Biochemist: The target is an HK97 gp10 family phage protein, with this sequence: MSKPTDTAQFLEDLNGGAFISQIGHALSEVAAGVVDHGKAGKLVITLDITQIGESSQVKINHKLDYKVPTKRGTRSENTRLDTPMHVGTGGSITMFPEKHDQLFSREEAPISPRT

The starting design is a 94-residue minibinder: GNPPPSATEPAEVDVPPQLAPYIERERVEVEGPYELRLTLFYKGGTVETKDLRPKAKRNDDGTYTLTATYEKNGGTLPIKHTVKFTDEELKELQ

This is the structural model for those sequences.
């Protein structure tokens, strides 16, 4: 059974909050350019998600690319950053590992391995 | 006619691996098919601006695909950008 990622928290965690702030500023730049010049703009957010080694961690490569129309042409801005995160129960992505099951639940593990 | 919306994608700047760790943002500014300005914002605050003369190819939908290359010591940055210009914009730039 999958568990949905907390989208708002996930976005806040990318680059310590800087990414979501950049999106806000970019949206305003694009919108202002569109209204000022009557030409289309575009904002593209790309998330590439890859496993880190053979762990339960993933690397979130998060890109923000946007195009602002200008009086005589266009202005394009491109940024790219990586944020490592954890994949927990049901596929939920979080900044920190879940503490319940993976770190402390070792019922099959010997508590006293010394004989 | 009108280009499809996907033909107005943001510029592609292919940053080589030896430069990628040091650059935080790339800006591409276009005024007509004959001028492309690349700005590189480095981590630490250094800003580099380069004016390039792109090759321009007019597409069937009336857009222009601009290509340029910024060659640095130790790396090459290809740039590709598809843009739409009005007849008035092209006239003002000639």
């Amino acid at each position: 059974m999958s568990k949905p990622t907390d989208t708002a928290q996930f976005l806040e965690d990318l680059n310590g909050g800087a990414f979501i702030s950049q999106i806000g500023h970019a949206l305003s730049e694009v919108a202002a350019g569109v209204v000022d010049h009557g030409k289309a703009g575009k904002l593209v957010i790309t998330l590439d998600i890859t496993q880190i080694g053979e762990s339960s961690q993933v690397k979130i490569n998060h890109k923000l690319d946007y195009k602002v129309p200008t009086k005589r042409g266009t202005r394009s801005e491109n940024t790219r950053l990586d944020t490592p995160m954890h994949v927990g129960t049901g596929g939920s992505i979080t900044m920190f590992p879940e503490k319940h099951d993976q770190l402390f639940s070792r019922e099959e593990a010997p508590i006293s391995p010394r004989t | 006619g009108n280009p499809p919306p996907s033909a107005t994608e943001p510029a592609e700047v292919d940053v080589p691996p030896q430069l990628a760790p040091y650059i935080e943002r790339e800006r591409v500014e276009v005024e007509g098919p004959y001028e492309l300005r690349l700005t590189l914002f480095y981590k630490g605050g250094t800003v580099e601006t380069k004016d390039l003369r792109p090759k321009a190819k007019r597409n069937d939908d009336g857009t222009y695909t601009l290509t340029a290359t910024y060659e640095k010591n130790g790396g090459t940055l290809p740039i590709k950008h598809t843009v739409k210009f009005t007849d008035e914009e092209l006239k003002e730039l000639q």

Where does it sit?

Structural biologist: Along the target's strands and neighbouring loops. All structures and binding effects here are predictions, so experiments might disagree.

Biochemist: Are the binder changes Arg25Lys, Arg27Thr and Glu92Tyr favourable?

Structural biologist: No, they are predicted to be very unfavourable. Both arginines originally form salt bridges with target Glu77, and the mutant has no reliable pose. Disturbing that pairing may be responsible.

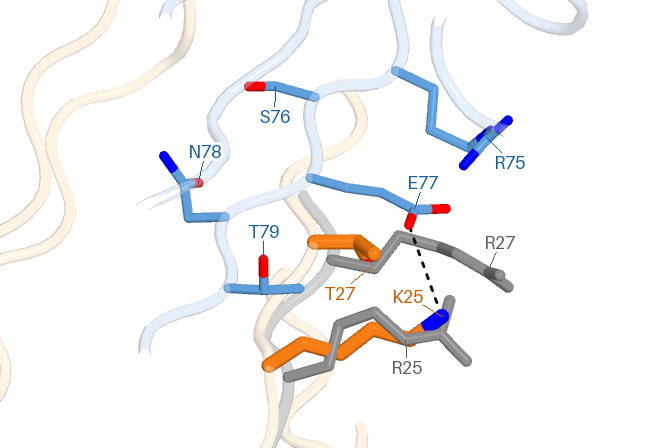
Arg25Lys and Arg27Thr near target Arg75 and Glu77, with old side chains gray, new ones orange and target residues blue. Throughout, dashed lines are the polar contacts of just the one model drawn; the text counts only contacts that most of the models share.

Biochemist: Would Ala11Gln, Arg25Val and Glu31Gln be an upgrade?

Structural biologist: No, a steep predicted downgrade, with no dependable placement. Valine cannot reproduce Arg25's salt bridge to target Glu77, though the other changes also affect interface residues.

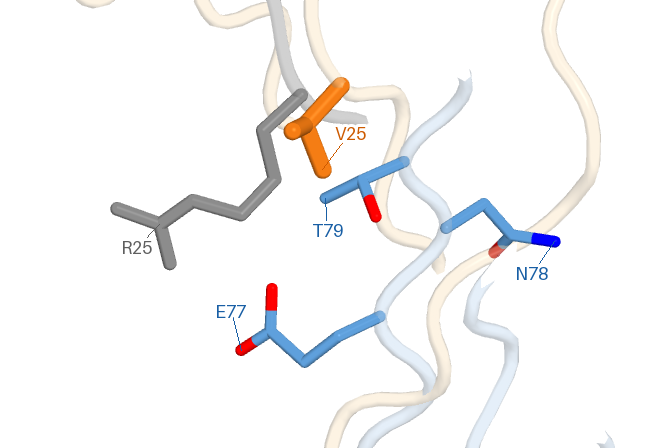
Arg25Val, overlaid on the earlier pose, near target Glu77 and Thr79.

Biochemist: What do Ala11Ile, Glu26Val and Glu89Asp do to affinity?

Structural biologist: They sharply lower predicted affinity, leaving the pose uncertain. Originally, the backbones of Ala11 and Glu26 hydrogen-bond to target Asn78, and Glu89 pairs with target Lys39. Any of these could suffer.

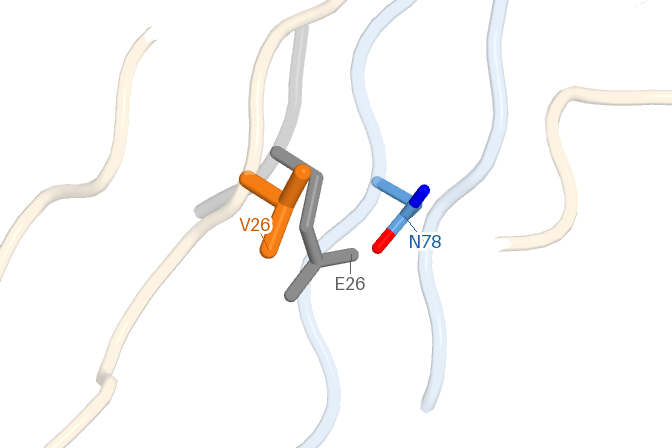
Glu26Val beside target Asn78.

Biochemist: Is binding better after Pro10Thr, Ala11His and Glu26Val?

Structural biologist: No, it is computed to be far worse, without a convincing pose. Pro10 normally rests against target Val44, Asp65 and Tyr66, and its rigid ring may help position Ala11.

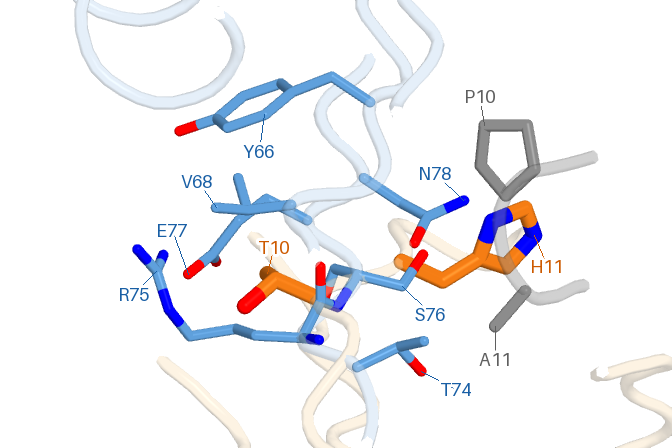
Pro10Thr and Ala11His, overlaid on the earlier pose, near target Tyr66 and Ser76.

Biochemist: Does a mutant with Val28His, Glu29Trp and Glu89Lys gain binding?

Structural biologist: No, it loses heavily in the prediction and cannot be placed reliably. Val28 pairs its backbone with target Ser76, and Glu29 lies against target Arg75. Besides altering that strand, the mutant reverses a charge facing target Lys39, possibly causing repulsion.

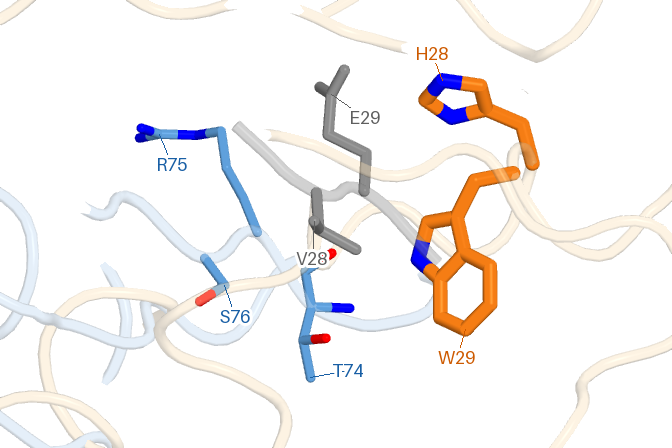
Val28His and Glu29Trp, overlaid on the earlier pose, near target Arg75 and Ser76.

Biochemist: Is Pro10Arg with Glu92Trp favourable?

Structural biologist: No, strongly unfavourable as modelled, with no clear pose. Glu92 only grazes target Arg72, so I suspect the loss of Pro10's packing more.

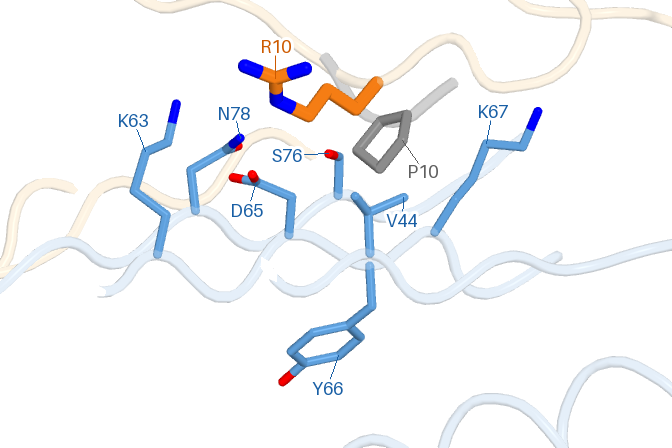
Pro10Arg near target Val44, Asp65 and Tyr66.

Biochemist: Suppose someone swaps in Pro78Lys, Val83Asn and Glu92Tyr. An upgrade?

Structural biologist: Yes, a predicted upgrade, and all three carry forward. Val83 only brushes target Lys67 and Thr74, whereas asparagine's amide hydrogen-bonds to both. Binder His81 switches its hydrogen bond from target Thr74 to Lys67. The new Lys78 and Tyr92 make no steady contact, making Asn83 the likeliest contributor, though it isn't tested alone.

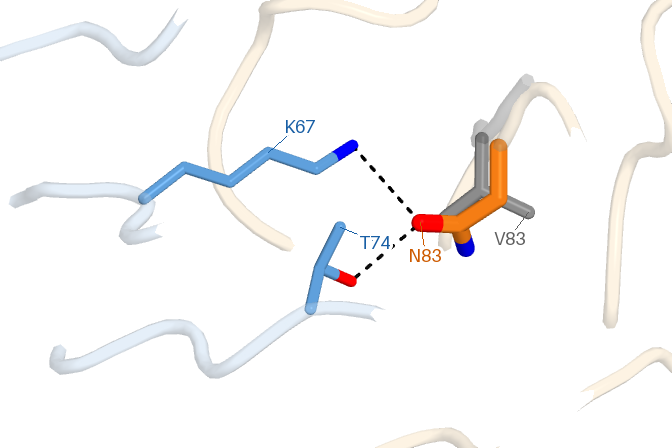
Val83Asn beside target Lys67 and Thr74.

Biochemist: Tell me what Glu26Ser and Pro33Val do to affinity.

Structural biologist: They raise predicted affinity, and both stay. Ser26 keeps the backbone bond to target Asn78, while position 33 remains without steady contact. Binder Thr8 takes over hydrogen bonding to target Lys67 from binder Ala7, Glu9 and His81, and His81 returns to target Thr74. The benefit may be indirect.

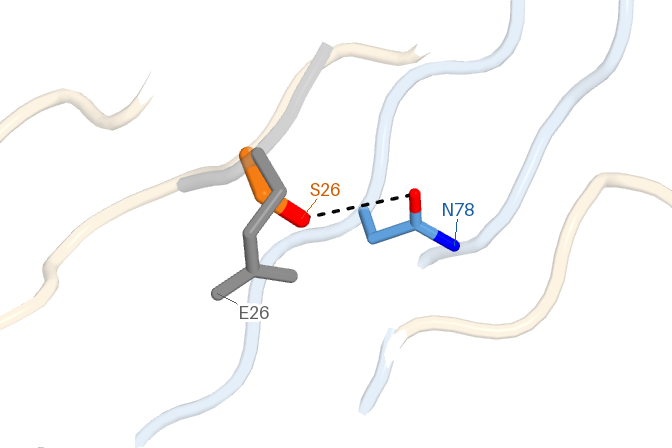
Glu26Ser beside target Asn78.

Biochemist: Is binding better with Val15Ile and His81Asp?

Structural biologist: No, much worse in the prediction, with no trustworthy pose. His81's hydrogen bond to target Thr74 is at stake, while Val15 has no regular target contact. This pair cannot show which change matters.

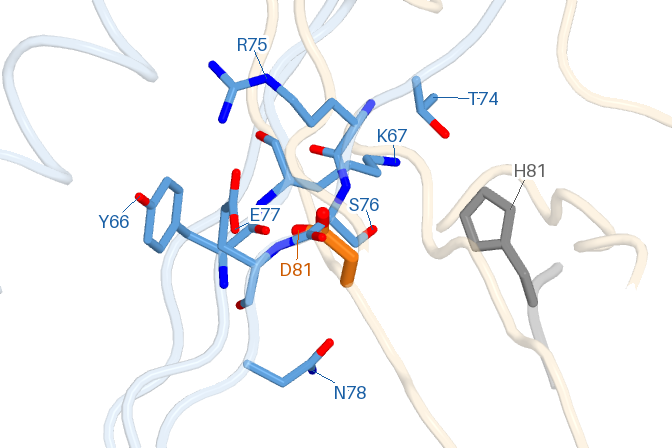
His81Asp, overlaid on the earlier pose, near target Lys67 and Thr74.

Biochemist: Do Thr8Trp, Val28His and His81Ser count as a gain?

Structural biologist: No, a large computed loss, and the binder shifts. Trp8 leans on target Ala40 instead of hydrogen-bonding to target Lys67, and Ser81 lacks histidine's bond to target Thr74. His28 retains its backbone pairing, so the lost polar contacts may matter more.

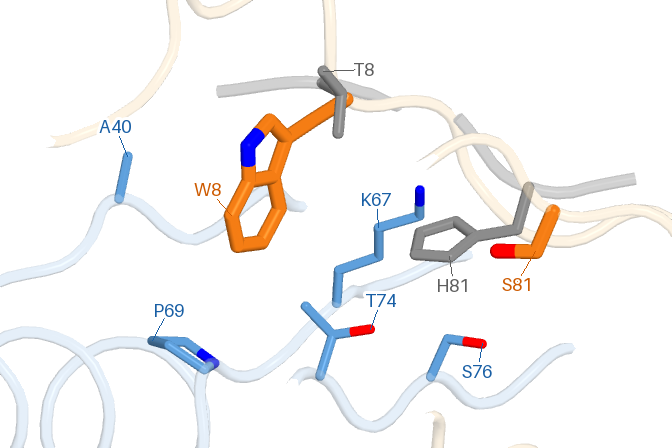
Thr8Trp and His81Ser near target Ala40, Lys67 and Thr74.

Biochemist: Are Ala11Ile, Glu24Gln and Glu31Lys favourable?

Structural biologist: No, the prediction is highly unfavourable, and the pose unresolved. Lys31 puts a positive charge where glutamate pairs with target Arg72, and isoleucine may crowd Ala11's backbone bonds. Glu24 has little contact to lose.

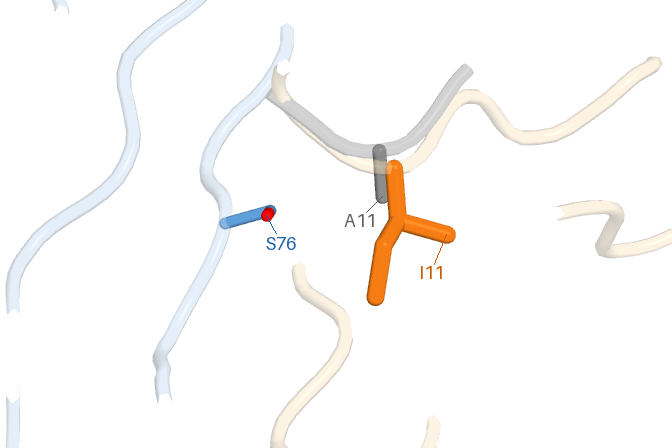
Ala11Ile beside target Ser76.

Biochemist: Would Val15Ile with Leu93Asn be an upgrade?

Structural biologist: No, a severe modelled downgrade, with no reliable placement. Neither original residue steadily touches the target, so contacts don't explain it. Val15Ile now appears in two such mutants and might disturb the binder's own packing.

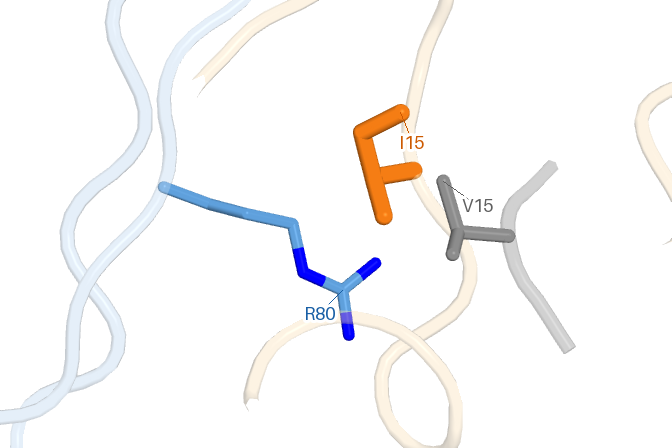
Val15Ile, overlaid on the earlier pose, with target Arg80.

Biochemist: How do Glu29His, Glu31Asp and Phe85Asp affect affinity?

Structural biologist: Predicted affinity falls greatly. His29 still lies against target Arg75, and Asp31 keeps the salt bridge to target Arg72, but binder Glu89 loses contact with target Arg72 and Gly73. Replacing hydrophobic Phe85 with a charge may unsettle the nearby binder helix.

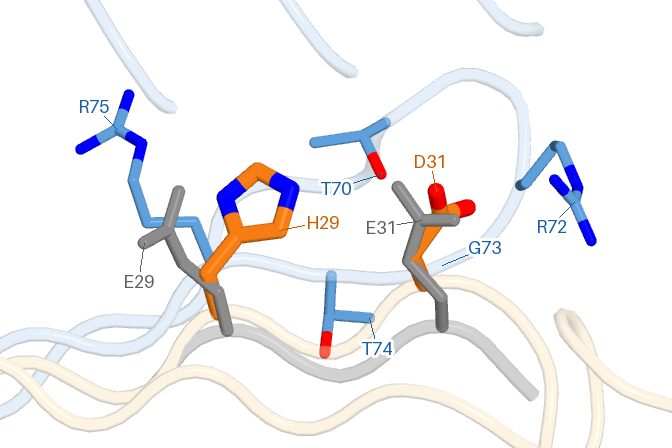
Glu29His and Glu31Asp near target Arg72 and Arg75.

Biochemist: Is binding better after Val13Ile, Ser26Lys and Glu89Asp?

Structural biologist: No, it is expected to be far worse, and no firm pose emerges. Val13 skims target Asn78, and Ser26 bonds to its backbone. Glu89 reaches target Lys39, Arg72 and Gly73, which the shorter aspartate may struggle to do.

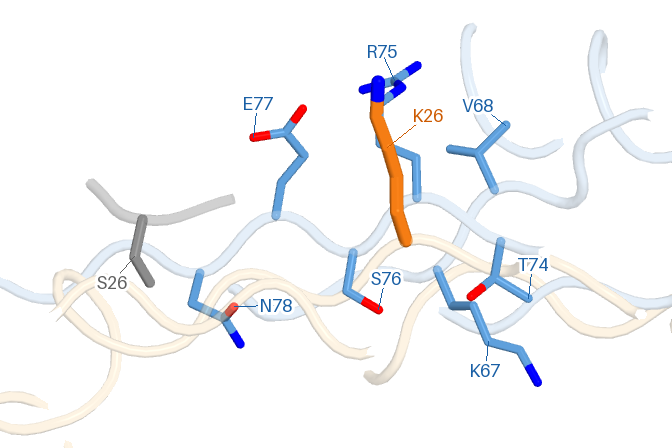
Ser26Lys, overlaid on the earlier pose, near target Glu77 and Asn78.

Biochemist: Should Val47Ala, Gly75Leu and His81Asp be considered a gain?

Structural biologist: Yes, a predicted gain, making this the best design so far. Asp81 trades histidine's hydrogen bond to target Thr74 for a salt bridge with target Lys67. Binder Ala7 bonds to that lysine again, while Thr8 moves against target Ala40 and Lys42. The charge pairing plausibly helps, though Ala47 and Leu75 could contribute without steady target contacts. Since aspartate is tolerated here, Val15Ile looks more suspect in their earlier pairing.

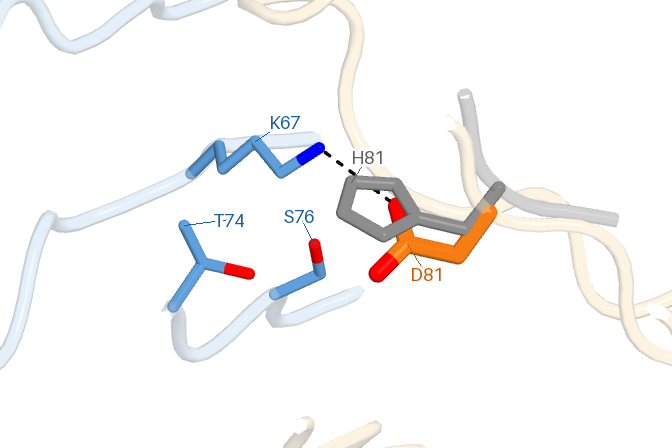
His81Asp near target Lys67, Thr74 and Ser76.

Biochemist: Are Val13Leu, Val28Glu and Asn83Val favourable?

Structural biologist: No, very unfavourable by prediction, with the placement in doubt. Valine cannot make Asn83's side-chain hydrogen bonds to target Lys67 and Thr74, and Glu28 may bury a charge near target Ser76.

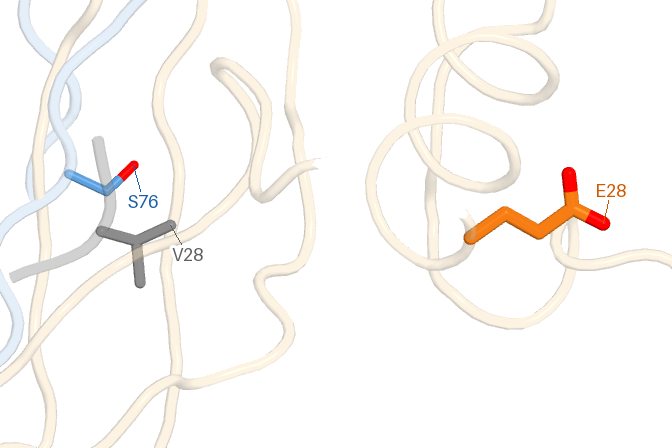
Val28Glu, overlaid on the earlier pose, beside target Ser76.

Biochemist: Would Ala11Val plus Tyr92Lys be an upgrade?

Structural biologist: No, a major computed downgrade. Val11 keeps the backbone bond to target Ser76 but loses the one to Asn78, and Lys92 gives up tyrosine's packing against target Arg72. Binder Thr82 and Asn83 lose their hydrogen bonds to the target too. Branched valine may wedge the surfaces apart.

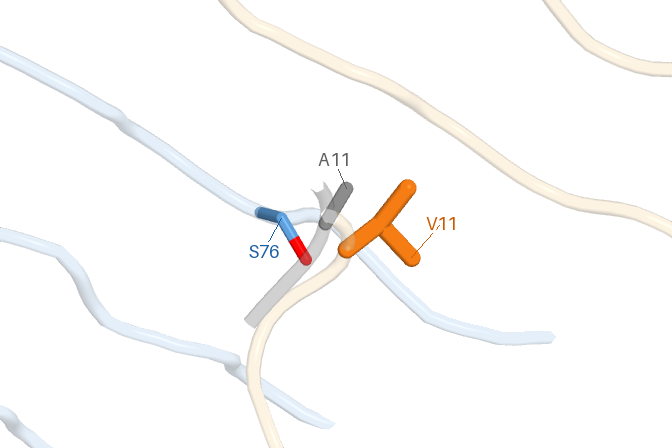
Ala11Val beside target Ser76.

Biochemist: What happens to affinity with Glu29Trp and Gly32Glu?

Structural biologist: It drops steeply in the prediction. Trp29 loses glutamate's contact with target Arg75, Glu32 only grazes target Thr74, and the salt bridge from binder Arg25 to target Glu77 disappears as the pose shifts. Added bulk or lost glycine flexibility could be responsible.

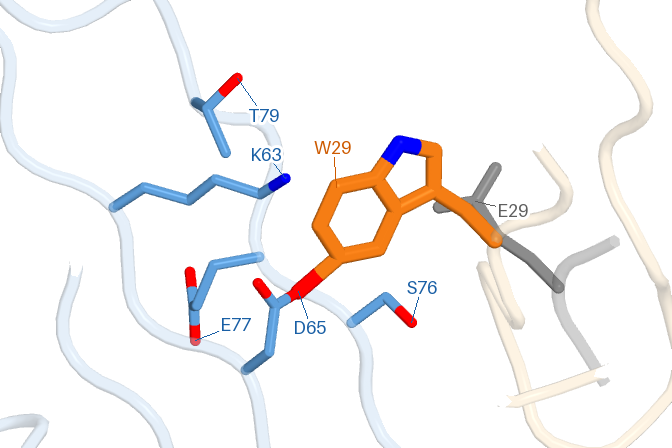
Glu29Trp, with the old binder overlaid on the new pose, near target Asp65 and Glu77.

Biochemist: Is binding better after Glu9Arg and Tyr92Phe?

Structural biologist: Not better; predicted binding is about unchanged, and neither change is kept. Arg9 loses the salt bridge to target Lys42 but retains the backbone bond to target Lys67, while Phe92 lacks the contact with target Arg72. Both lost contacts seem dispensable.

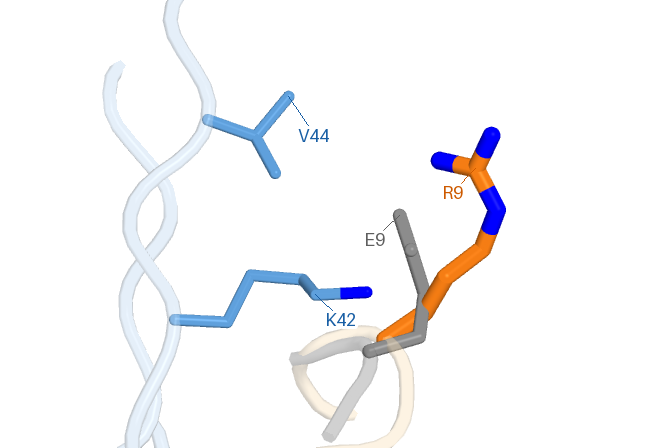
Glu9Arg near target Lys42 and Val44.

Biochemist: Which design is best overall?

Structural biologist: The one carrying Glu26Ser, Pro33Val, Val47Ala, Gly75Leu, Pro78Lys, His81Asp, Val83Asn and Glu92Tyr. It has a confidently modelled interface and is predicted to bind far better than the start: GNPPPSATEPAEVDVPPQLAPYIERSRVEVEGVYELRLTLFYKGGTAETKDLRPKAKRNDDGTYTLTATYEKNGLTLKIKDTNKFTDEELKYLQ

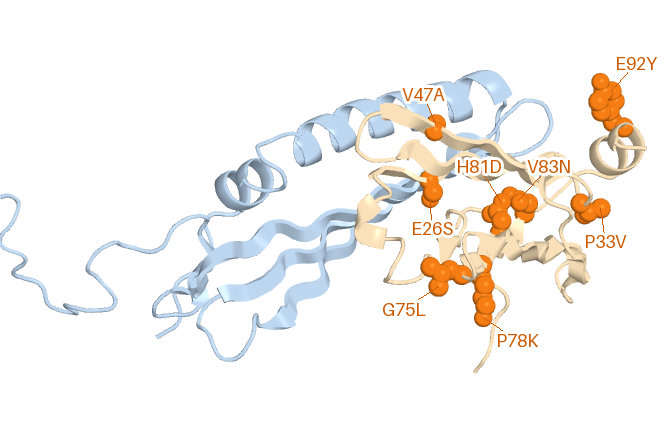
The final complex, with the target pale blue, the binder pale orange and side chains that differ from the start as orange spheres.

Biochemist: So what does this target want from a binder?

Structural biologist: The predictions favour strand pairing, with the backbones of binder Ser26, Val28 and Val30 bonded to target Asn78, Ser76 and Thr74. Around that, they favour complementary charges: binder Arg25 and Arg27 for target Glu77, and binder Glu89 for target Lys39. Target Lys67 is a hub, met by the binder's acidic Asp81, polar Asn83 and several backbone groups. In the binder's loop, the preference is for Pro10's packing and a small residue at 11.

They argue against enlarging binder Ala11, replacing Pro10 or the arginines, putting bulky or charged residues at 28 or tryptophan at 29, and shortening or reversing Glu89. Even Val15, outside the interface, deserves caution. Every mutant combines changes, so each of these preferences remains an inference.